The target is a DUF3006 domain-containing protein from Eubacteriales, possibly a single domain of it: MIVVVDRFEGKFAVIEFPDRTTKDVPLDNLPSSLKPGDCLLFDDGKYSVAPEETEKRKAIIRDMMKSMWSDK

The starting binder is a 124-residue nanobody: QVQLQESGGGLVQAGESLRLSCAASGGISISYVMGWFRQAPGKEREFVASIYSLFGLTYAMDFVKGRFTISRDNSKNTLYLQMNSLKPEDTAVYYCAARYINVIGLQPSPPAYWGQGTQVTVSS

The two are predicted to dock like this:
């Protein structure tokens, strides 16, 4: 499944899951050089980088930044 | 719970600058897109600019590009609009807005939150 780095707190990253719950994951259990907004593949208890998913979502959100304010 | 309070408006001469602030409270995080809108008398509210700190994204309309700069201080939970080279047509009430977007699902969540507005008046 795809998860996202929300923020860092000390030696942990706060990871958001598809159900909007969060988990504090030790940095030792994560790929290096992560930043807030990076997407990860979470599979079988392991986290790996998903740079294509990160860039895809960034581009989609960039296209929403004017129009996302109305409720259709 | 979410509250947005604008400040920094006033009366200025054409060509002068103003800096607007919007203090956010009630659980606004870097996962919220924040933005500025404006509404002149007799006109509809129009989008000016927005910022999404999680991805470092900013967007501004062409009619303010090069003159207005949006920024956000996440530690103070405060949104800014630096307005330079002001023109009489910039006269409006300026509104701060915030809305959560789910990065995984790529959908903005209702509602959008709005401040009360701050008046900017630019005389020639």

Residues are numbered sequentially along each chain, not by an antibody scheme. Much of the site is a helical stretch of the target, from Arg57 to Lys66, and the following loop bearing Met68 and Trp69. The binder covers this surface with its CDRs and with framework residues such as Phe37 and Phe47. The CDRs also reach neighboring target strands and loops, where nonpolar Val4, Pro18 and Pro36 lie alongside Gly37 and acidic Asp6 and Glu16.

All structures here are modeled, and every binding outcome is predicted from them rather than measured. Each variant makes one swap in the current lead, which is initially the starting nanobody.

## Variant 1: R99V

The CDR3 swap R99V leaves predicted affinity about the same. Binder Arg99 forms a salt bridge with target Asp71, hydrogen-bonds to the backbone of Met68 and Ser70, and rests against Met68 and Trp69. Valine retains only the packing, while new contacts appear elsewhere, including binder Ile101 with target Met68. These may offset the lost polar bonds. Arg99 stays.

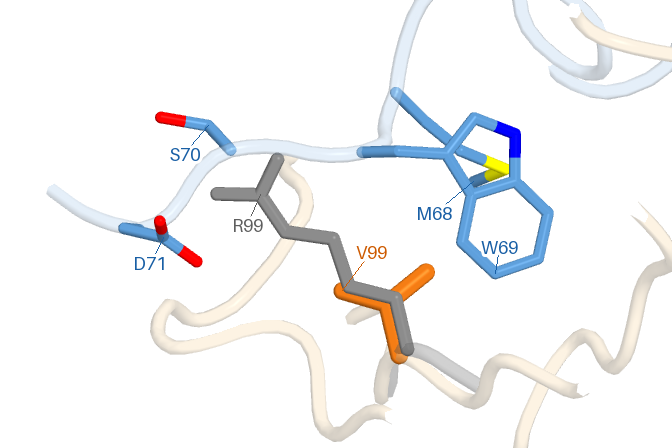
R99V beside target Met68, Trp69, Ser70 and Asp71, with the old side chain in gray, the new one in orange and target residues in blue. In every panel, a dashed line is a polar contact in that particular model; the discussion ignores those that don't recur across predictions.

## Variant 2: L54R

In CDR2, L54R is predicted to be tolerated, without benefit. Leucine lies against target Pro36 and Gly37. Arginine keeps the Gly37 contact and exchanges the one with Pro36 for salt bridges to Asp6 and Glu16. Charge pairing and nonpolar packing appear to trade evenly here, and the swap is not adopted.

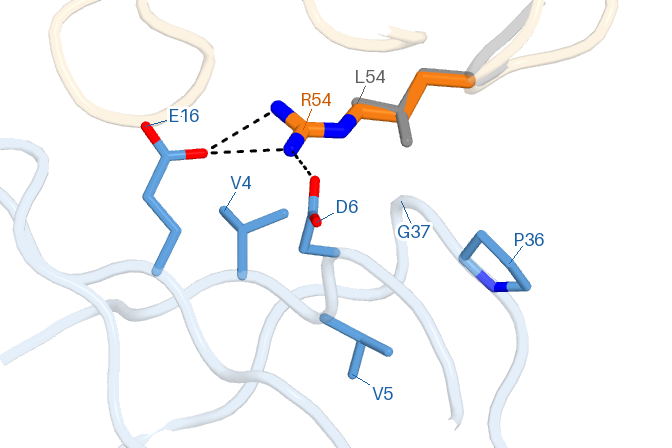
L54R with target Asp6, Glu16, Pro36 and Gly37.

## Variant 3: G35D

G35D, in CDR1, is predicted to destabilize the complex. The glycine only grazes target Trp69, and aspartate finds no consistent partner. Binder Val33 also loses its contacts with target Met68 and Trp69, and binder Phe47 separates from target Lys66. A charged side chain probably disturbs the nonpolar surface that receives the tryptophan. The current lead keeps glycine.

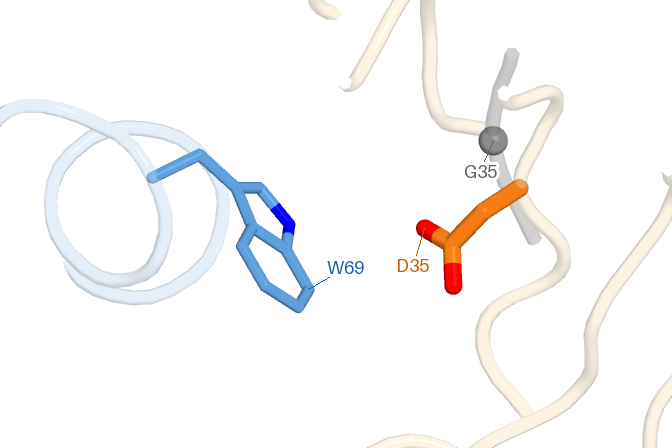
G35D next to target Trp69.

## Variant 4: L54V

Predicted affinity is essentially unchanged by L54V. The shorter valine gives up leucine's packing against target Pro36 and Gly37, and merely brushes Gly37. This suggests that leucine's contacts contribute little at this CDR2 position. The starting nanobody remains the current lead.

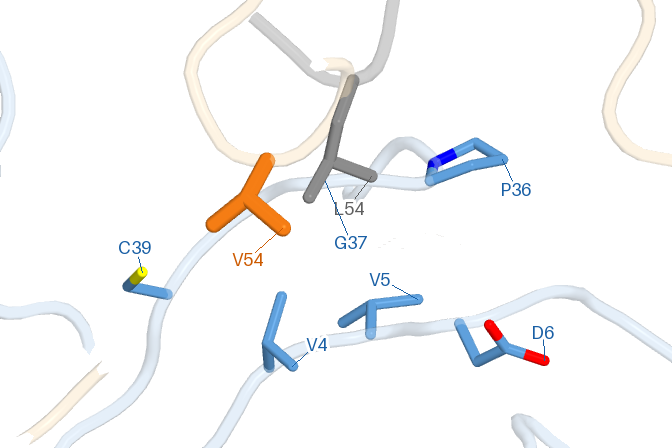
L54V near target Val4, Asp6, Pro36 and Gly37.

## Variant 5: S31R

With the CDR1 swap S31R, predicted affinity rises. Serine offers a hydrogen bond to target Asp6, whereas arginine forms salt bridges with both Asp6 and Glu16. Its length and positive charge plausibly suit this acidic patch, and unlike arginine at binder position 54, it gets there without surrendering a packing contact. This variant becomes the current lead.

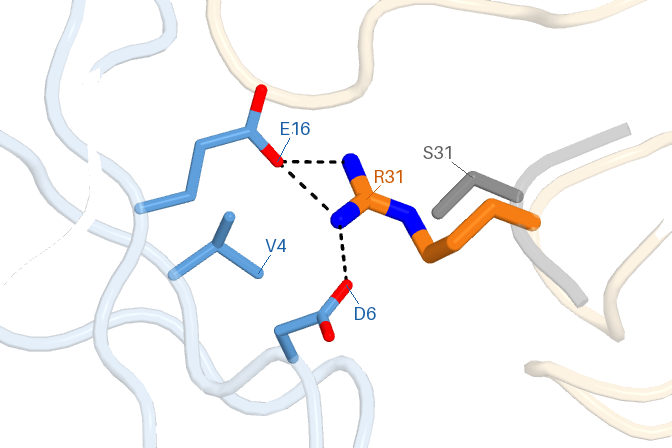
S31R with target Val4, Asp6 and Glu16.

## Variant 6: I30L

I30L, also in CDR1, is predicted to be damaging. Isoleucine makes marginal contact with target Pro36, and leucine has no persistent contact with the target. So small a difference does not explain the outcome. Ile30 is retained.

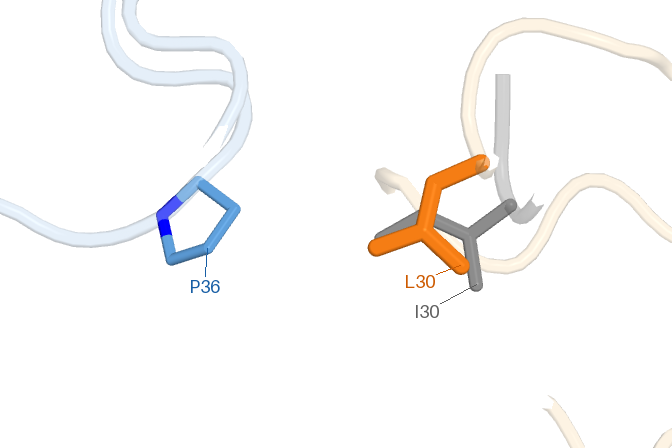
I30L near target Pro36.

## Variant 7: I104L

The CDR3 swap I104L is predicted to be neutral. Both isomers nestle against target Val3, Val4, Phe17 and Pro18, and both use their backbone to hydrogen-bond with Arg57. Leucine additionally reaches target Ile2, to no evident advantage. This hydrophobic patch seems to accept either shape, and the current lead keeps isoleucine.

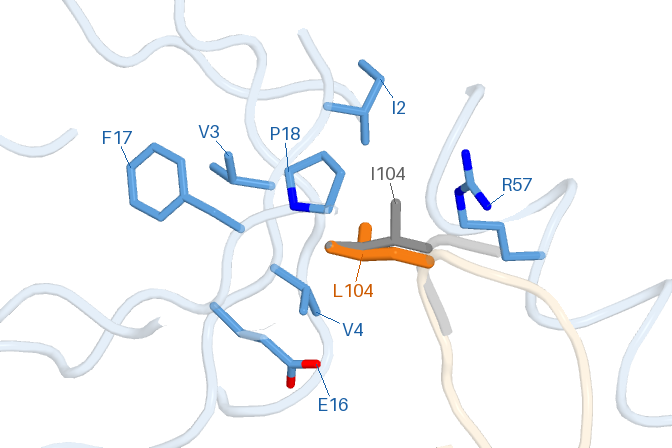
I104L among target Ile2, Val3, Val4, Phe17, Pro18 and Arg57.

## Variant 8: F55V

Predicted affinity falls sharply with F55V in CDR2. The phenylalanine ring spans target Gly37 and the helix residues Lys58 and Ile61, but valine reaches only Lys58. Binder Leu57 and Val103 pick up contacts with Ile61, apparently too little to compensate. A large side chain is probably needed to bridge these parts of the target, and Phe55 stays.

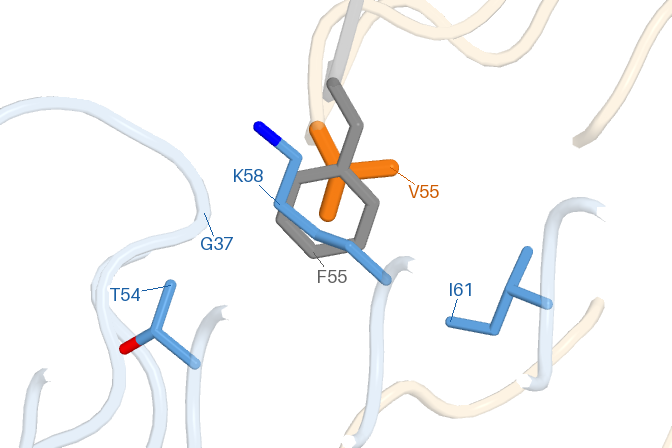
F55V with target Gly37, Lys58 and Ile61.

## Variant 9: R99L

R99L is predicted to be tolerated, with no net gain. Like valine earlier, leucine preserves packing against target Met68 and Trp69 while dropping arginine's hydrogen bonds and its salt bridge to Asp71. Other contacts shift, including a new hydrogen bond from binder Ser109 to target Arg20. Together, the two swaps suggest that the polar bonds at position 99 are dispensable when packing survives. The current lead is unchanged.

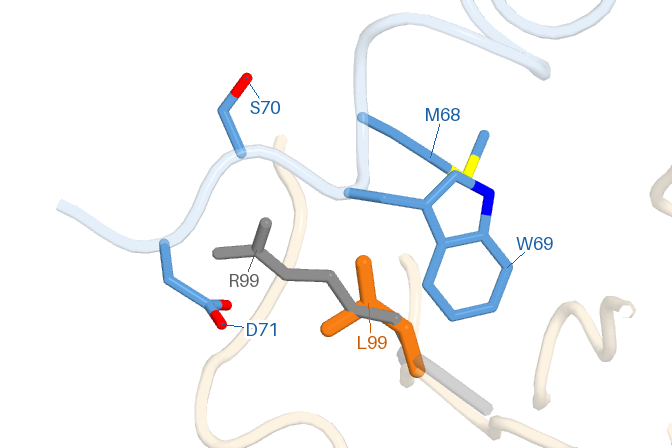
R99L beside target Met68, Trp69, Ser70 and Asp71.

## Variant 10: G105R

In CDR3, G105R is predicted to stabilize the complex. Glycine has no lasting contact with the target, whereas arginine hydrogen-bonds to the backbone of target Pro18. The gain plausibly comes from a long hydrogen-bond donor engaging a loop that this position could not previously reach. Arg105 joins Arg31 in the current lead.

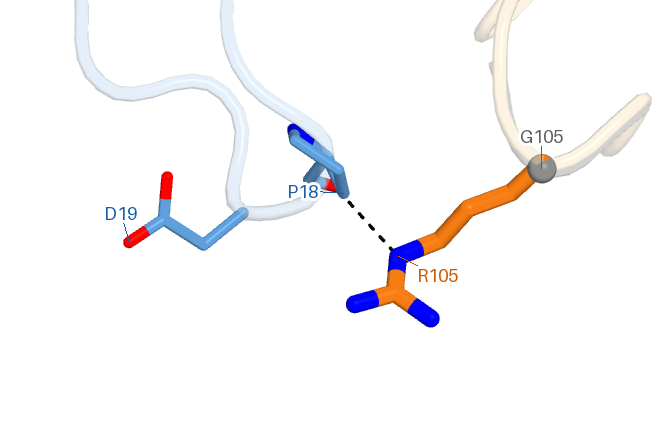
G105R near target Pro18 and Asp19.

## Variant 11: L54F

L54F is predicted to be advantageous. Phenylalanine keeps leucine's contacts with target Pro36 and Gly37 and extends to Val4 and Asp6, so the broad ring probably covers strand surface that leucine leaves open. CDR3 adjusts too: binder Asn102 gains a hydrogen bond to the backbone of target Pro18, and binder Ile104 meets target Ile2, although binder Val103 no longer packs against target Arg57. The swap is carried forward.

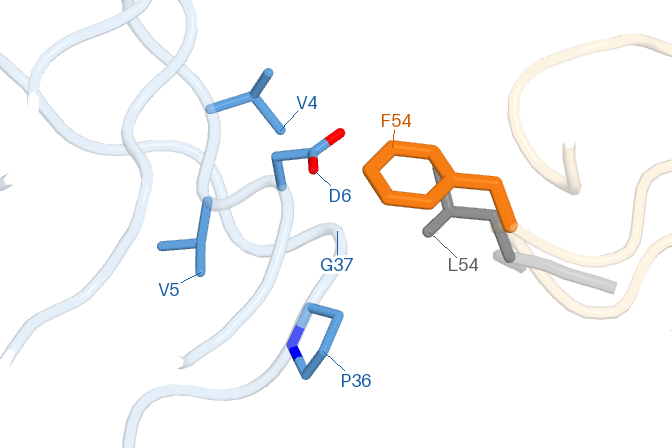
L54F with target Val4, Asp6, Pro36 and Gly37.

## Variant 12: F54V

Predicted affinity is much lower with F54V. Valine loses target Val4 and Asp6 and only skims Pro36 and Gly37, and the hydrogen bond from binder Asn102 to target Pro18 disappears. Valine was an even exchange for leucine in the starting nanobody, but here it replaces a ring that appears to contribute far more. Phe54 is kept.

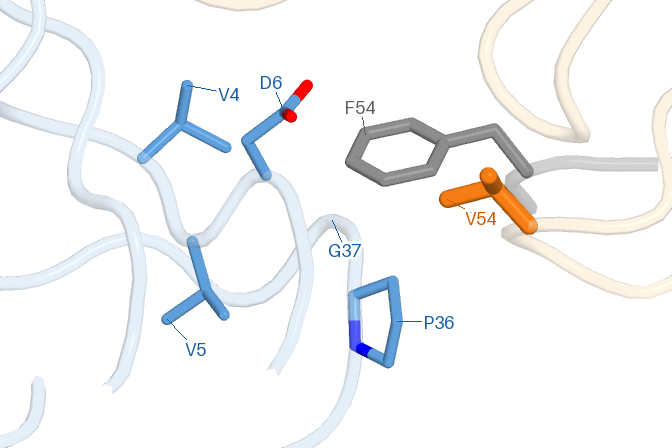
F54V near target Val4, Asp6, Pro36 and Gly37.

## Variant 13: F54Y

F54Y is predicted to destabilize the complex. Tyrosine packs against the same target residues as phenylalanine and adds hydrogen bonds to the backbone of Val5 and Gly37, while binder Arg105 loses its packing against target Pro18. The contacts do not clearly account for the decline. One possibility is that stripping water from the hydroxyl costs more than its new bonds return. The current lead retains phenylalanine.

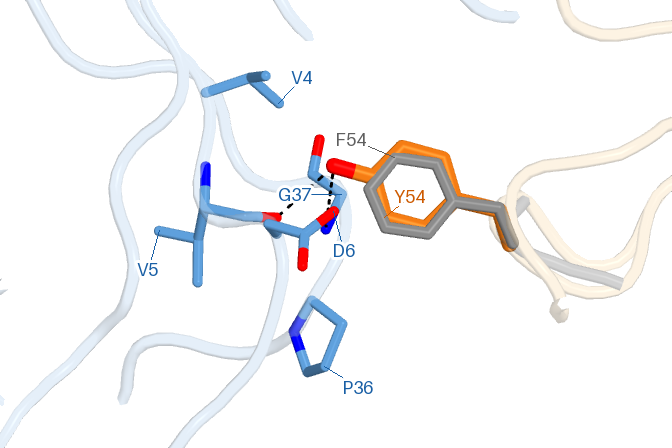
F54Y with target Val4, Val5, Asp6, Pro36 and Gly37.

## Variant 14: G35D

When G35D is made in the current lead, which now carries Arg31, Phe54 and Arg105, predicted affinity falls steeply. Aspartate again replaces glycine's faint contact with target Trp69 with nothing stable, and binder Val33 again loses Met68 and Trp69. A new contact between binder Pro111 and that tryptophan does not rescue the variant. The recurring pattern points to a local mismatch that gains elsewhere cannot repair, and Gly35 stays.

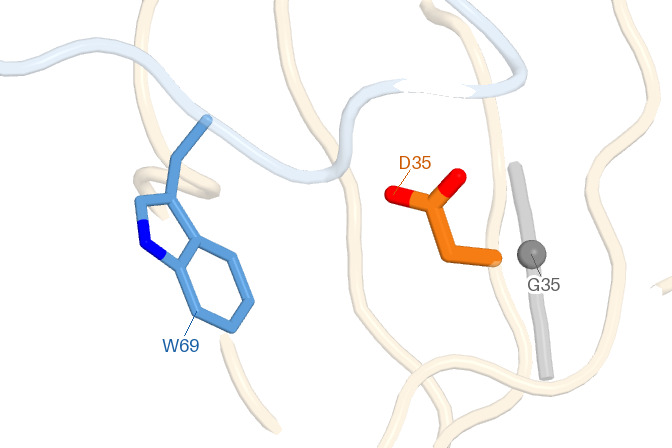
G35D beside target Trp69.

## Variant 15: P108A

The CDR3 swap P108A has little effect on predicted affinity. Proline touches target Met64 and Met68, while alanine touches only Met68. Neither the Met64 contact nor the rigidity of proline therefore seems essential. The swap is not carried forward.

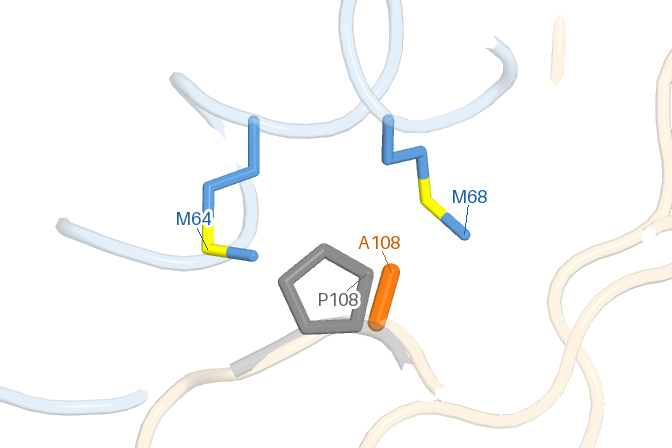
P108A with target Met64 and Met68.

## Variant 16: N102R

N102R, in CDR3, is predicted to be damaging. Asparagine's hydrogen bond to the backbone of target Pro18 gives way to packing against target Arg20, which brings two positive charges together. Binder Tyr100 also loses its hydrogen bond to target Glu16, and binder Val103 and Ile104 lose contact with target Val4 and Ile2, respectively. Charge repulsion may be unsettling this stretch of the loop. Asn102 remains.

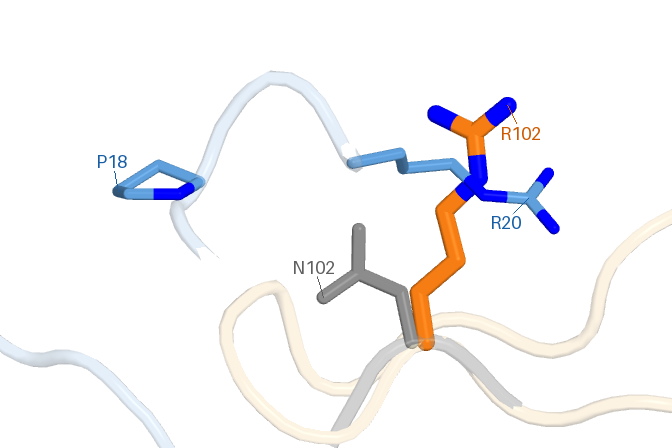
N102R near target Pro18 and Arg20.

## The resulting design

The best design overall is variant 11, which combines S31R, L54F and G105R: QVQLQESGGGLVQAGESLRLSCAASGGISIRYVMGWFRQAPGKEREFVASIYSFFGLTYAMDFVKGRFTISRDNSKNTLYLQMNSLKPEDTAVYYCAARYINVIRLQPSPPAYWGQGTQVTVSS

Its predicted affinity is much higher than that of the starting nanobody, and its interface is modeled with confidence.

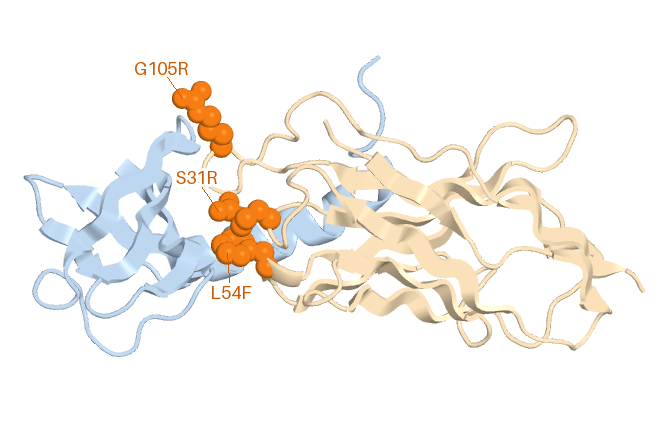
The whole final complex, with the target in pale blue, the binder in pale orange and the side chains from S31R, L54F and G105R as orange spheres.

## What the target favors

The predictions favor a broad nonpolar interface supported by well-placed polar side chains. In CDR2, phenylalanine is preferred at binder position 54, over target Val4, Asp6, Pro36 and Gly37, and at position 55, between Gly37 and the helix. Arginine is favored at position 31, where it pairs with target Asp6 and Glu16, and at 105, where it reaches the Pro18 backbone.

Binder Val33, Phe37, Ala97 and Trp114 surround target Trp69, and binder Tyr52, Leu57, Tyr59 and Leu106 line the helix, though none of these is tested by a swap. There is latitude at binder position 99, where arginine, valine and leucine all maintain packing, at 104 for isoleucine or leucine, and at 108 for proline or alanine.

The predictions argue against shrinking either CDR2 phenylalanine to valine, adding a hydroxyl to Phe54 and, for unclear reasons, replacing Ile30 with leucine. They also disfavor charge that lacks a suitable partner: binder position 35 does better as glycine than as aspartate beside target Trp69, and position 102 does better as neutral asparagine than as arginine beside target Arg20.